# Redesigning an antibody Fv against a frog cystatin-B-like protein

The target, a cystatin-B-like protein from Anura (possibly one domain of it): MAMVGGLGKSKPADEALQTLCDQVRPEVEAREGRTFSTFTAVECKTQVVSGTNYFIKVQVSDDEFIHVRVHKALPHEQGKLTLSACQGGKTKQDEILHF

The starting antibody Fv: VH: QVQLQQSGADLVRPGASVKLSCTASGFTFNNIYVHWVKQRPEQGLEWIGRISLSNGIKKYAPKFQDKATLTADTSSNTAYLQLSSLTSEDTAVYYCGRVGYDASWGQGTTLTVSS VL: DIVMTQSQKLMSTSVGDRVSITCKASQIVEIYVAWYQQKPGQSPKPLIYLASKRQTGVPDRFTGSGSGTDFTLTINNVQSDDLADYFCLQQKDDPLTFGAGTKLELK

Here is the predicted structure of the unmutated complex.
């Protein structure tokens, strides 16, 4: 299947991705209307644009996941992070799709 | 923009129960948390709890755990606050609202508990 | 429970002035503070979230600042329409807790 928007293959989360998630966590919580007890990145897909779009599966409780899109700007813009979108109500098995 | 419409004012006797409603409109309502707040002149604003309109996950303030029951009907996008064993201390205006980004609140429901 | 203290219960000011309303948390709440305006007979109107971010449609003369435990809502160029109660709310930990409010009245 052709990747819409050039979305890459899923990769397990690493420490760098978790650091990125932690920076946008307050904005995700504001959009979801509550704070989370846990906020653990589990996997992501990337898309090369002007910078990078990260599509991240984040675990927020034992059975609750959300998908988060974060844009990281190019280095000349100091890699600024922007929370682009959130999709709540996901499960562990839900595939990260373009959104 | 989510709009929140609350049920009308109610006058009830001590010892009874009441069920207040809050209907959300304006978006698909998966993953909407509705918060409930009690307001009295002497006590100010008190958070009762929250409930998700998408999956019914809820949280109560400890003060209200034995007084309030939060439920949701996802098919009608309606959250409910049930208050039991009513006393004069339950006389208040009750608001439902969304907090955080793009916050909005309903118009409030006045509950009067009187013998 | 985190206590949110608004030490000023009533403030008097004049049109055109700058007013600062303070709120202090009993423990660190980072930036998880919101501000609300409430006029008599009306529901609370959201003004600020995440300490400093304005809600849509809120004039830029309303600014929020602070982090940790000390927070300020500043109203520049006070208008007669700003006569209201102002409440802070912490959203760091459940239960969410409100300040007792600061009533702003015009001279």
């Amino acid at each position: 299947m052709a990747m819409v928007g050039g979305l890459g293959k899923s990769k397990p989360a690493d420490e760098a991705l978790q650091t990125l998630c932690d920076q946008v966590r307050p904005e995700v919580e504001a959009r979801e209307g509550r704070t989370f007890s846990t906020f653990t990145a589990v996997e992501c897909k990337t898309q090369v644009v002007s910078g990078t779009n990260y599509f991240i599966k984040v675990q927020v409780s034992d059975d609750e996941f959300i998908h988060v899109r974060v844009h990281k700007a190019l280095p000349h813009e100091q890699g600024k992070l922007t929370l682009s979108a959130c999709q709540g109500g996901k499960t562990k098995q839900d595939e990260i799709l373009h959104f | 923009q989510v709009q929140l419409q609350q049920s009308g004012a109610d006058l009830v006797r001590p010892g009874a129960s009441v069920k207040l409603s809050c209907t959300a409109s304006g978006f698909t309502f998966n993953n909407i948390y509705v918060h409930w707040v009690k307001q009295r002149p002497e006590q100010g604003l008190e958070w009762i709890g929250r409930i998700s309109l998408s999956n019914g996950i809820k949280k109560y303030a400890p003060k209200f755990q034995d007084k309030a029951t939060l439920t949701a009907d996802t098919s009608s996008n309606t959250a409910y606050l049930q208050l039991s064993s009513l006393t004069s201390e339950d006389t208040a205006v009750y608001y439902c609202g969304r907090v955080g980004y793009d916050a909005s609140w309903g118009q409030g429901t006045t509950l009067t508990v009187s013998s | 429970d985190i206590v949110m203290t608004q030490s000023q219960k009533l403030m008097s000011t004049s049109v055109g002035d700058r007013v600062s309303i303070t709120c202090k948390a009993s423990q660190i709440v980072e930036i998880y503070v919101a501000w609300y305006q409430q006029k008599p007979g009306q529901s609370p109107k959201p003004l600020i979230y995440l300490a400093s971010k304005r809600q849509t449609g809120v004039p830029d003369r309303f600014t929020g600042s602070g982090s940790g435990t000390d927070f300020t809502l500043t109203i520049n160029n006070v208008q007669s329409d700003d006569l209201a109660d102002y409440f802070c709310l912490q959203q760091k930990d459940d239960p969410l807790t409100f300040g007792a409010g600061t009533k702003l009245e015009l001279k």

Antibody residues carry a VH or VL label, and all others belong to the target. Numbering runs sequentially along each chain. Every structure and binding outcome here was predicted by computer, and none was measured.

The site centered on a target helix, P26 to E32, and the loop after it. VL I31, VL Y32, VL Y49, VL L50 and VH Y101 lay against the helix. In the loop, VH H35 and VH V99 met G33, while VH Y33 and VH R50 met R34. VH N31 hydrogen-bonded to the backbone of G88 in a separate loop. Each round began from the baseline, the best design up to that point.

Round 1. The predicted outcome of VL I31→V + VL Y32→W was a large loss of binding. Both original residues had rested on P26, and the tyrosine also touched T35 and hydrogen-bonded to E29. Tryptophan is bulkier and lacks that hydroxyl, while valine has less reach than isoleucine. Either could have hurt, but the variant had no reliable pose to inspect.

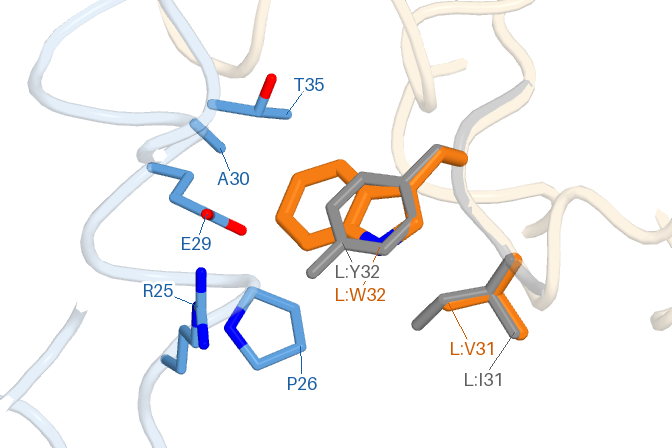
VL I31→V + VL Y32→W laid onto the baseline pose near P26, E29 and T35, with old side chains gray, new ones orange and target residues blue. Here and below, any dashes link polar atoms that lie close in one sampled model; the text counts only contacts that most of the models share.

Round 2. VH G100→I + VH Y101→F seemed to diminish predicted affinity sharply. Isoleucine pressed against A30, which glycine had only grazed. Phenylalanine still lay on A30 and R31, but the backbone hydrogen bond to A30 disappeared. That bond needs no tyrosine hydroxyl, so the added bulk next door may have displaced the loop.

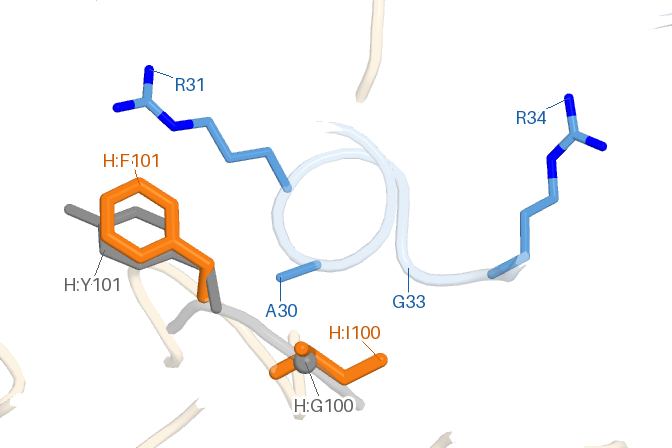
VH G100→I + VH Y101→F beside target A30, R31, G33 and R34.

Round 3. The VL Y32→T + VL Q91→N variant was modelled as a far worse binder than the baseline, and could not be placed with confidence. Threonine is probably too short to span P26, E29 and T35 as the ring had, although shortening VL Q91, which skimmed T35, may also have mattered.

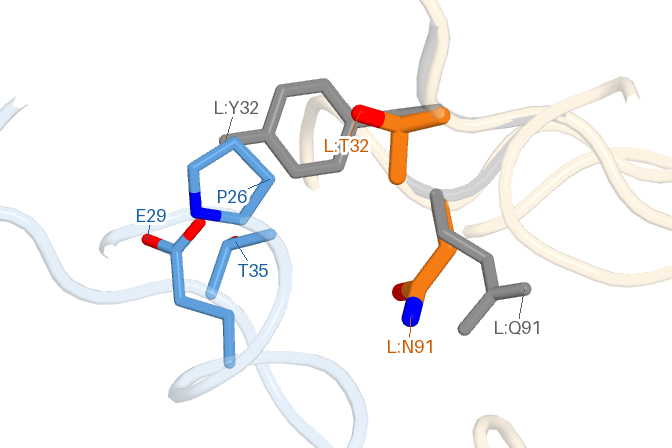
VL Y32→T + VL Q91→N laid onto the baseline pose near target P26, E29 and T35.

Round 4. The prediction classed VH T28→F + VH S52→R as affinity-enhancing. Neither original residue had a steady contact, nor did the new phenylalanine. The arginine, however, formed salt bridges with E32 and E64. Its length and positive charge offer the likeliest explanation, though it was not tested alone. VH R50 also now sat close to the like charge of R34. This variant became the baseline.

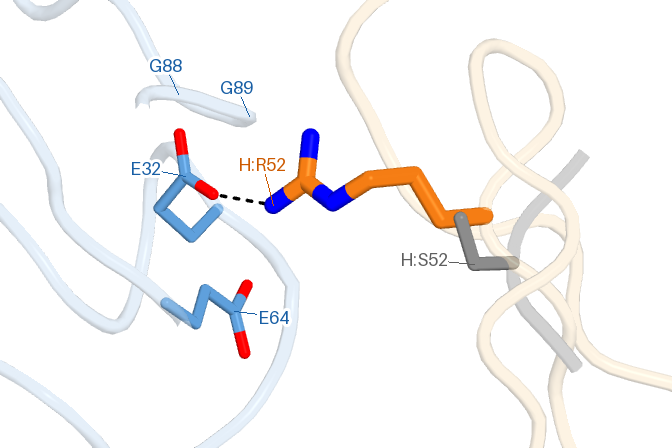
VH S52→R with target E32, E64, G88 and G89.

Round 5. The computed result of VH R50→E + VL Y49→V was a steep loss of binding. Glutamate might look a better partner for R34, but the arginine had also lain against that residue, and VL Y49 had covered A30. The shorter replacements may have sacrificed both contacts; without a trustworthy pose, that remained a guess.

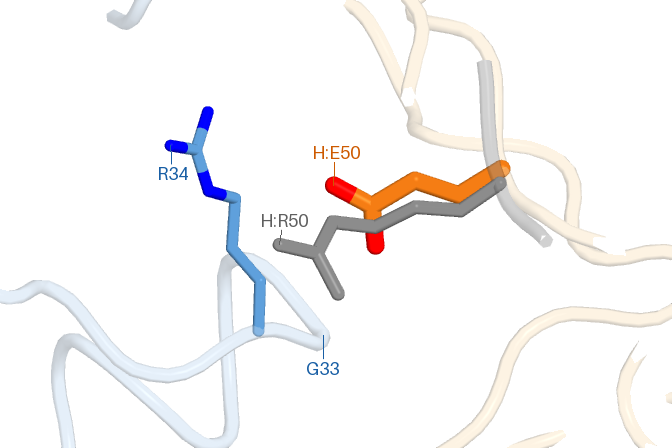
VH R50→E near target G33 and R34.

Round 6. VH N31→R + VH D102→E appeared to leave modelled affinity intact. VH N31 no longer held G88 steadily in this baseline, and the arginine merely brushed E32. Neither acid at VH 102 engaged the target. With little gained or lost, the baseline stood.

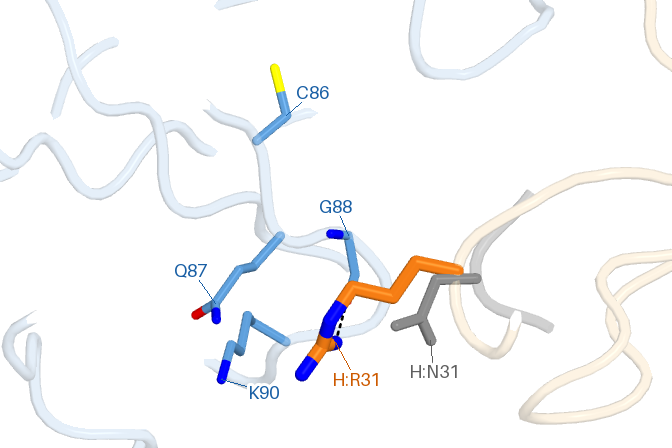
VH N31→R near target C86, Q87, G88 and K90.

Round 7. With VH N31→K + VL L50→F, the Fv was predicted to bind far worse than the baseline. The asparagine had no stable contact to lose, whereas the leucine had nestled against P26, E27 and A30. A rigid ring may fit poorly there, but the variant's placement was too uncertain to tell.

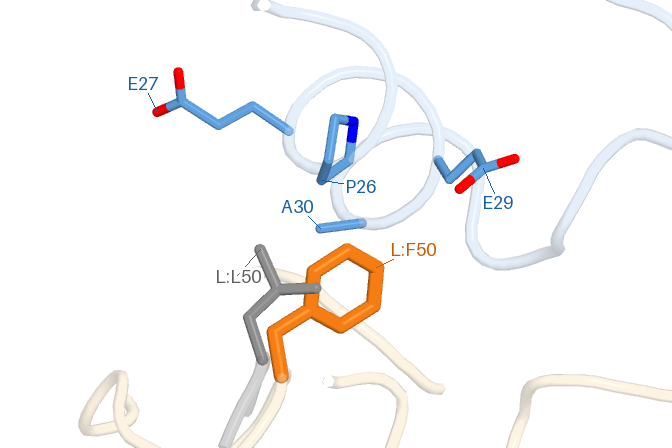
VL L50→F beside target P26, E27, E29 and A30.

Round 8. VH F29→Y + VH N31→R came out as affinity-neutral in the prediction. Neither ring at VH 29 made lasting contact. The arginine gained a hydrogen bond to the G88 backbone but approached the positive K90, so attraction and repulsion may have cancelled. Neither change was kept.

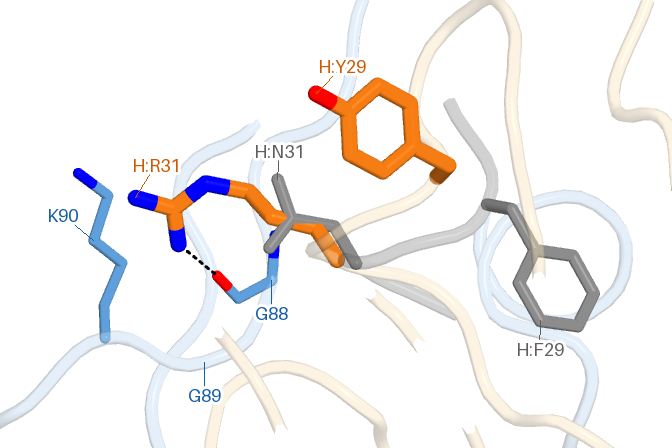
VH F29→Y + VH N31→R with target G88, G89 and K90.

Round 9. The expected outcome of VH R98→K + VL Y49→I was a large drop in binding. The arginine's faint touch on target R31 was gone, and isoleucine only grazed A30, where tyrosine had sat firmly. A flat ring may cover that small alanine better than a branched chain, and the arginine may have helped shape its own loop.

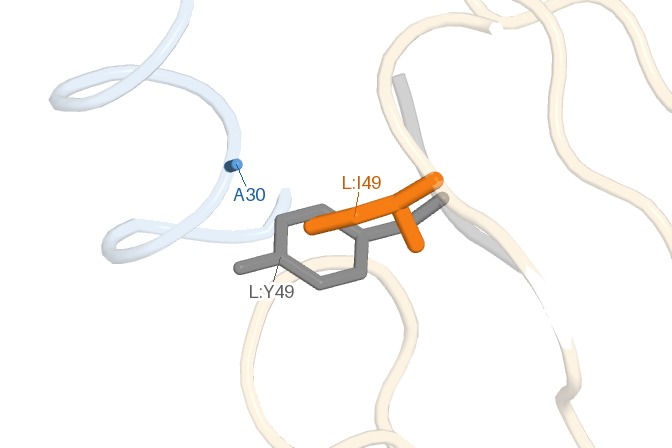
VL Y49→I beside target A30.

Round 10. VH V99→I + VH Y101→K seemed to preserve predicted affinity. Lysine kept the tyrosine's backbone bond to A30 and its contact with A30 and R31, suggesting that a ring was not essential. Isoleucine met G33 more loosely than valine had and skimmed A30. Elsewhere, VL Q91 gained a backbone hydrogen bond to T35 while VL L50 left E27. The baseline was retained.

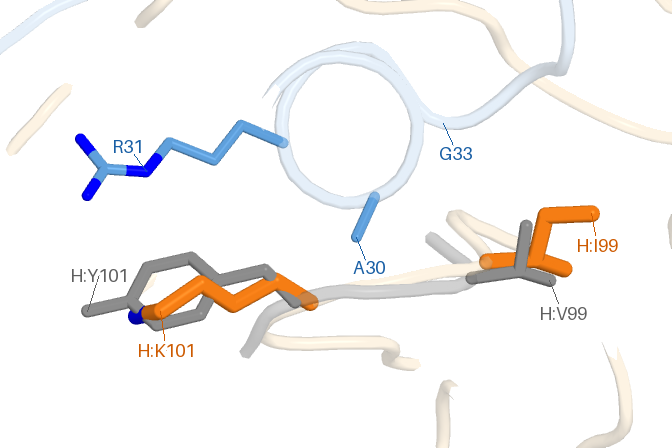
VH V99→I + VH Y101→K with target A30, R31 and G33.

Round 11. The VH N31→F + VH Y101→T variant was computed to be a worse binder than the baseline. Phenylalanine just reached E32, and threonine kept the tyrosine's backbone bond and its contact with A30 and R31. The contacts did not explain the decline.

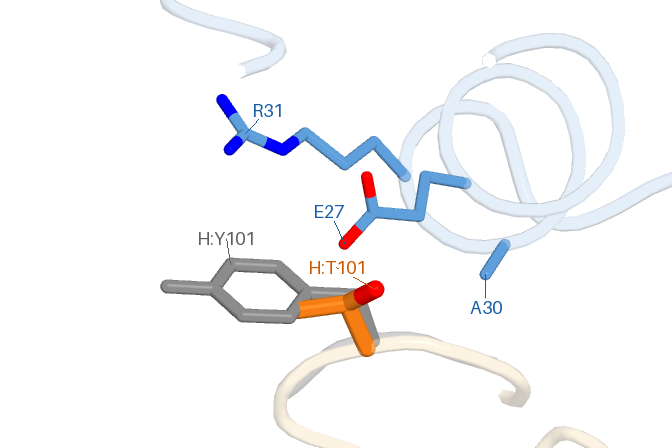
VH Y101→T near target E27, A30 and R31.

Round 12. VH D102→E + VL L96→P was predicted to be affinity-enhancing. Neither position touched the target steadily before or after, but VH N31 regained its bond to the G88 backbone. The benefit was presumably indirect, perhaps through loop shape, which proline constrains. The glutamate had appeared in a neutral pair in round 6, which hints at the proline without isolating it. Both changes entered the baseline.

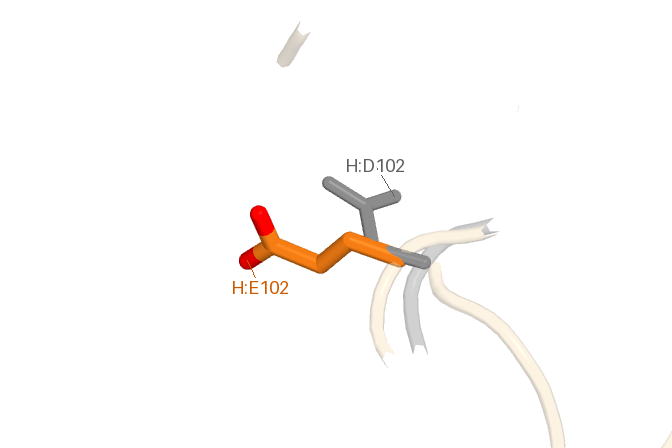
VH D102→E, with no target residue near enough to draw.

Round 13. VH R52→N + VL I31→T brought a large loss of predicted binding. The short, neutral asparagine gave up the salt bridges to E32 and E64, and threonine lost isoleucine's hydrophobic contact with P26. Hydrogen bonds from VH N31 to G88 and VL K92 to T35 also vanished, so the cost could have come from both chains.

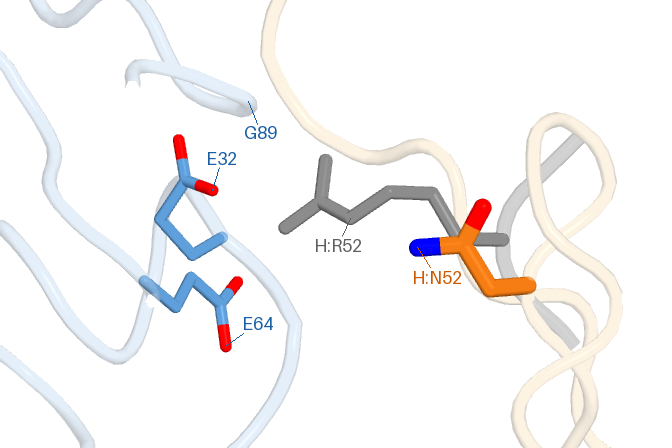
VH R52→N with target E32, E64 and G89.

Round 14. VH R50→K + VH R52→E appeared to weaken computed affinity greatly. Lysine scarcely reached R34, against which arginine had rested. Glutamate lost the bridges to E32 and E64, and those acids would be expected to repel it. The same hydrogen bonds to G88 and T35 were lost again.

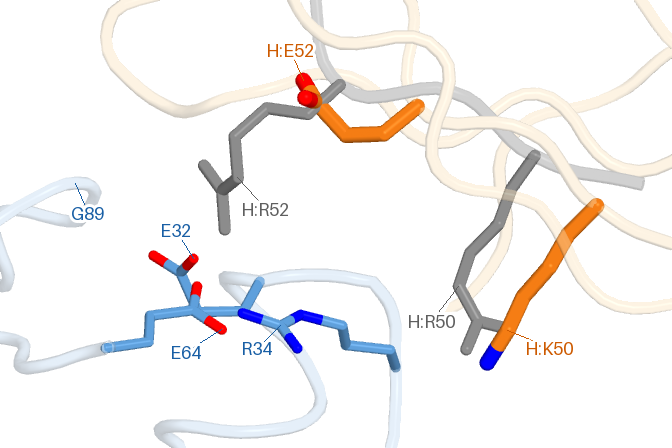
VH R50→K + VH R52→E with target E32, R34, E64 and G89.

Round 15. The VH N30→T + VL Q55→E variant was modelled as about as good a binder as the baseline. Neither position had a steady target contact in either form. VH R52 picked up contact with G88 to no evident benefit, and the changes were not carried forward.

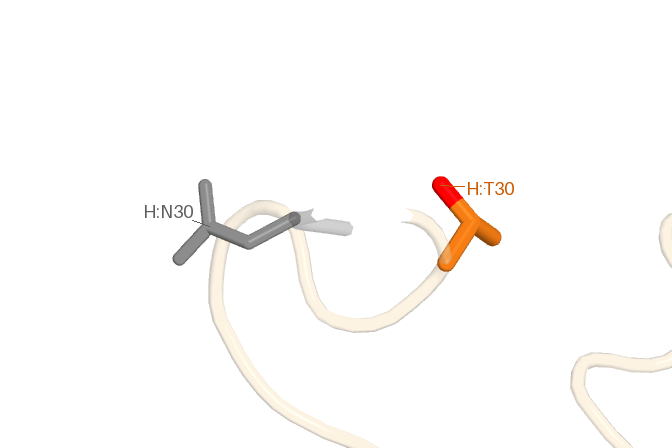
VH N30→T, with the old binder laid onto the new pose and no target residue near enough to draw.

Round 16. The prediction classed VL Y49→W + VL L50→T as strongly affinity-reducing. The original pair had covered P26, E27 and A30. A larger ring beside a smaller, polar residue plausibly spoiled that fit, although no dependable pose emerged.

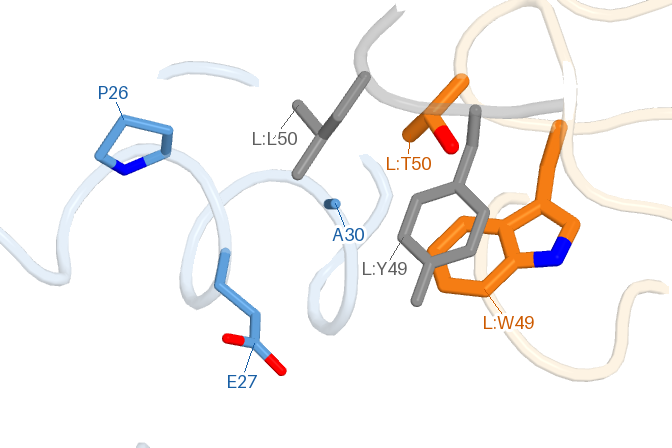
VL Y49→W + VL L50→T near target P26, E27 and A30.

Round 17. The modelled outcome of VH G100→S + VL Y32→F was a large loss of binding. Phenylalanine still lay across P26, E29 and T35 but could not hydrogen-bond to E29, and VL I31 slipped off P26. Serine pressed on A30, as isoleucine had in round 2. The missing hydroxyl, crowding at the glycine position, or both could have been responsible.

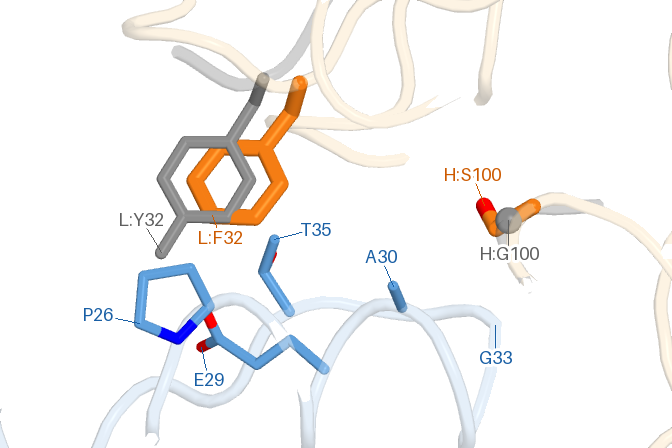
VH G100→S + VL Y32→F with target P26, E29, A30, G33 and T35.

The best design came from round 12 and carried VH T28→F + VH S52→R + VH D102→E + VL L96→P. It was predicted to bind far better than the start. Its interface, modelled with moderate confidence, also included a salt bridge from VL K53 to E27.

The final sequence: VH: QVQLQQSGADLVRPGASVKLSCTASGFFFNNIYVHWVKQRPEQGLEWIGRIRLSNGIKKYAPKFQDKATLTADTSSNTAYLQLSSLTSEDTAVYYCGRVGYEASWGQGTTLTVSS VL: DIVMTQSQKLMSTSVGDRVSITCKASQIVEIYVAWYQQKPGQSPKPLIYLASKRQTGVPDRFTGSGSGTDFTLTINNVQSDDLADYFCLQQKDDPPTFGAGTKLELK

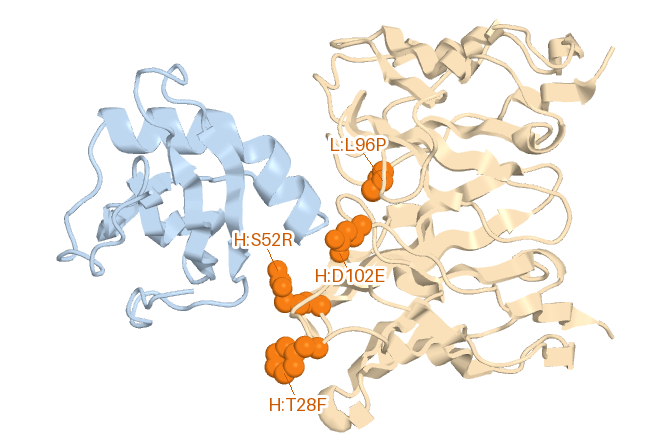
The final complex, with the target pale blue, the binder pale orange and side chains that differ from the start as orange spheres.

Because changes came in pairs, the lessons for single positions are inferences. On the helix, the predictions favor a close, largely hydrophobic fit: isoleucine at VL 31 on P26, tyrosine at VL 49 and leucine at VL 50 around A30, and tyrosine at VL 32 with its hydroxyl available to E29. They also favor a long, positive side chain at VH 52, where arginine bridged E32 and E64. VH R50 seemed worth keeping against R34 despite the like charge, while VH Y33 and VH H35 hydrogen-bonded to that loop and were never varied.

At VH 101, the predictions favor a backbone bond to A30 and a long side chain, either tyrosine or lysine, with glycine beside it at VH 100. They argue against adding a side chain at that glycine, putting a short neutral or an acidic residue at VH 52, or resizing the VL residues that cover the helix.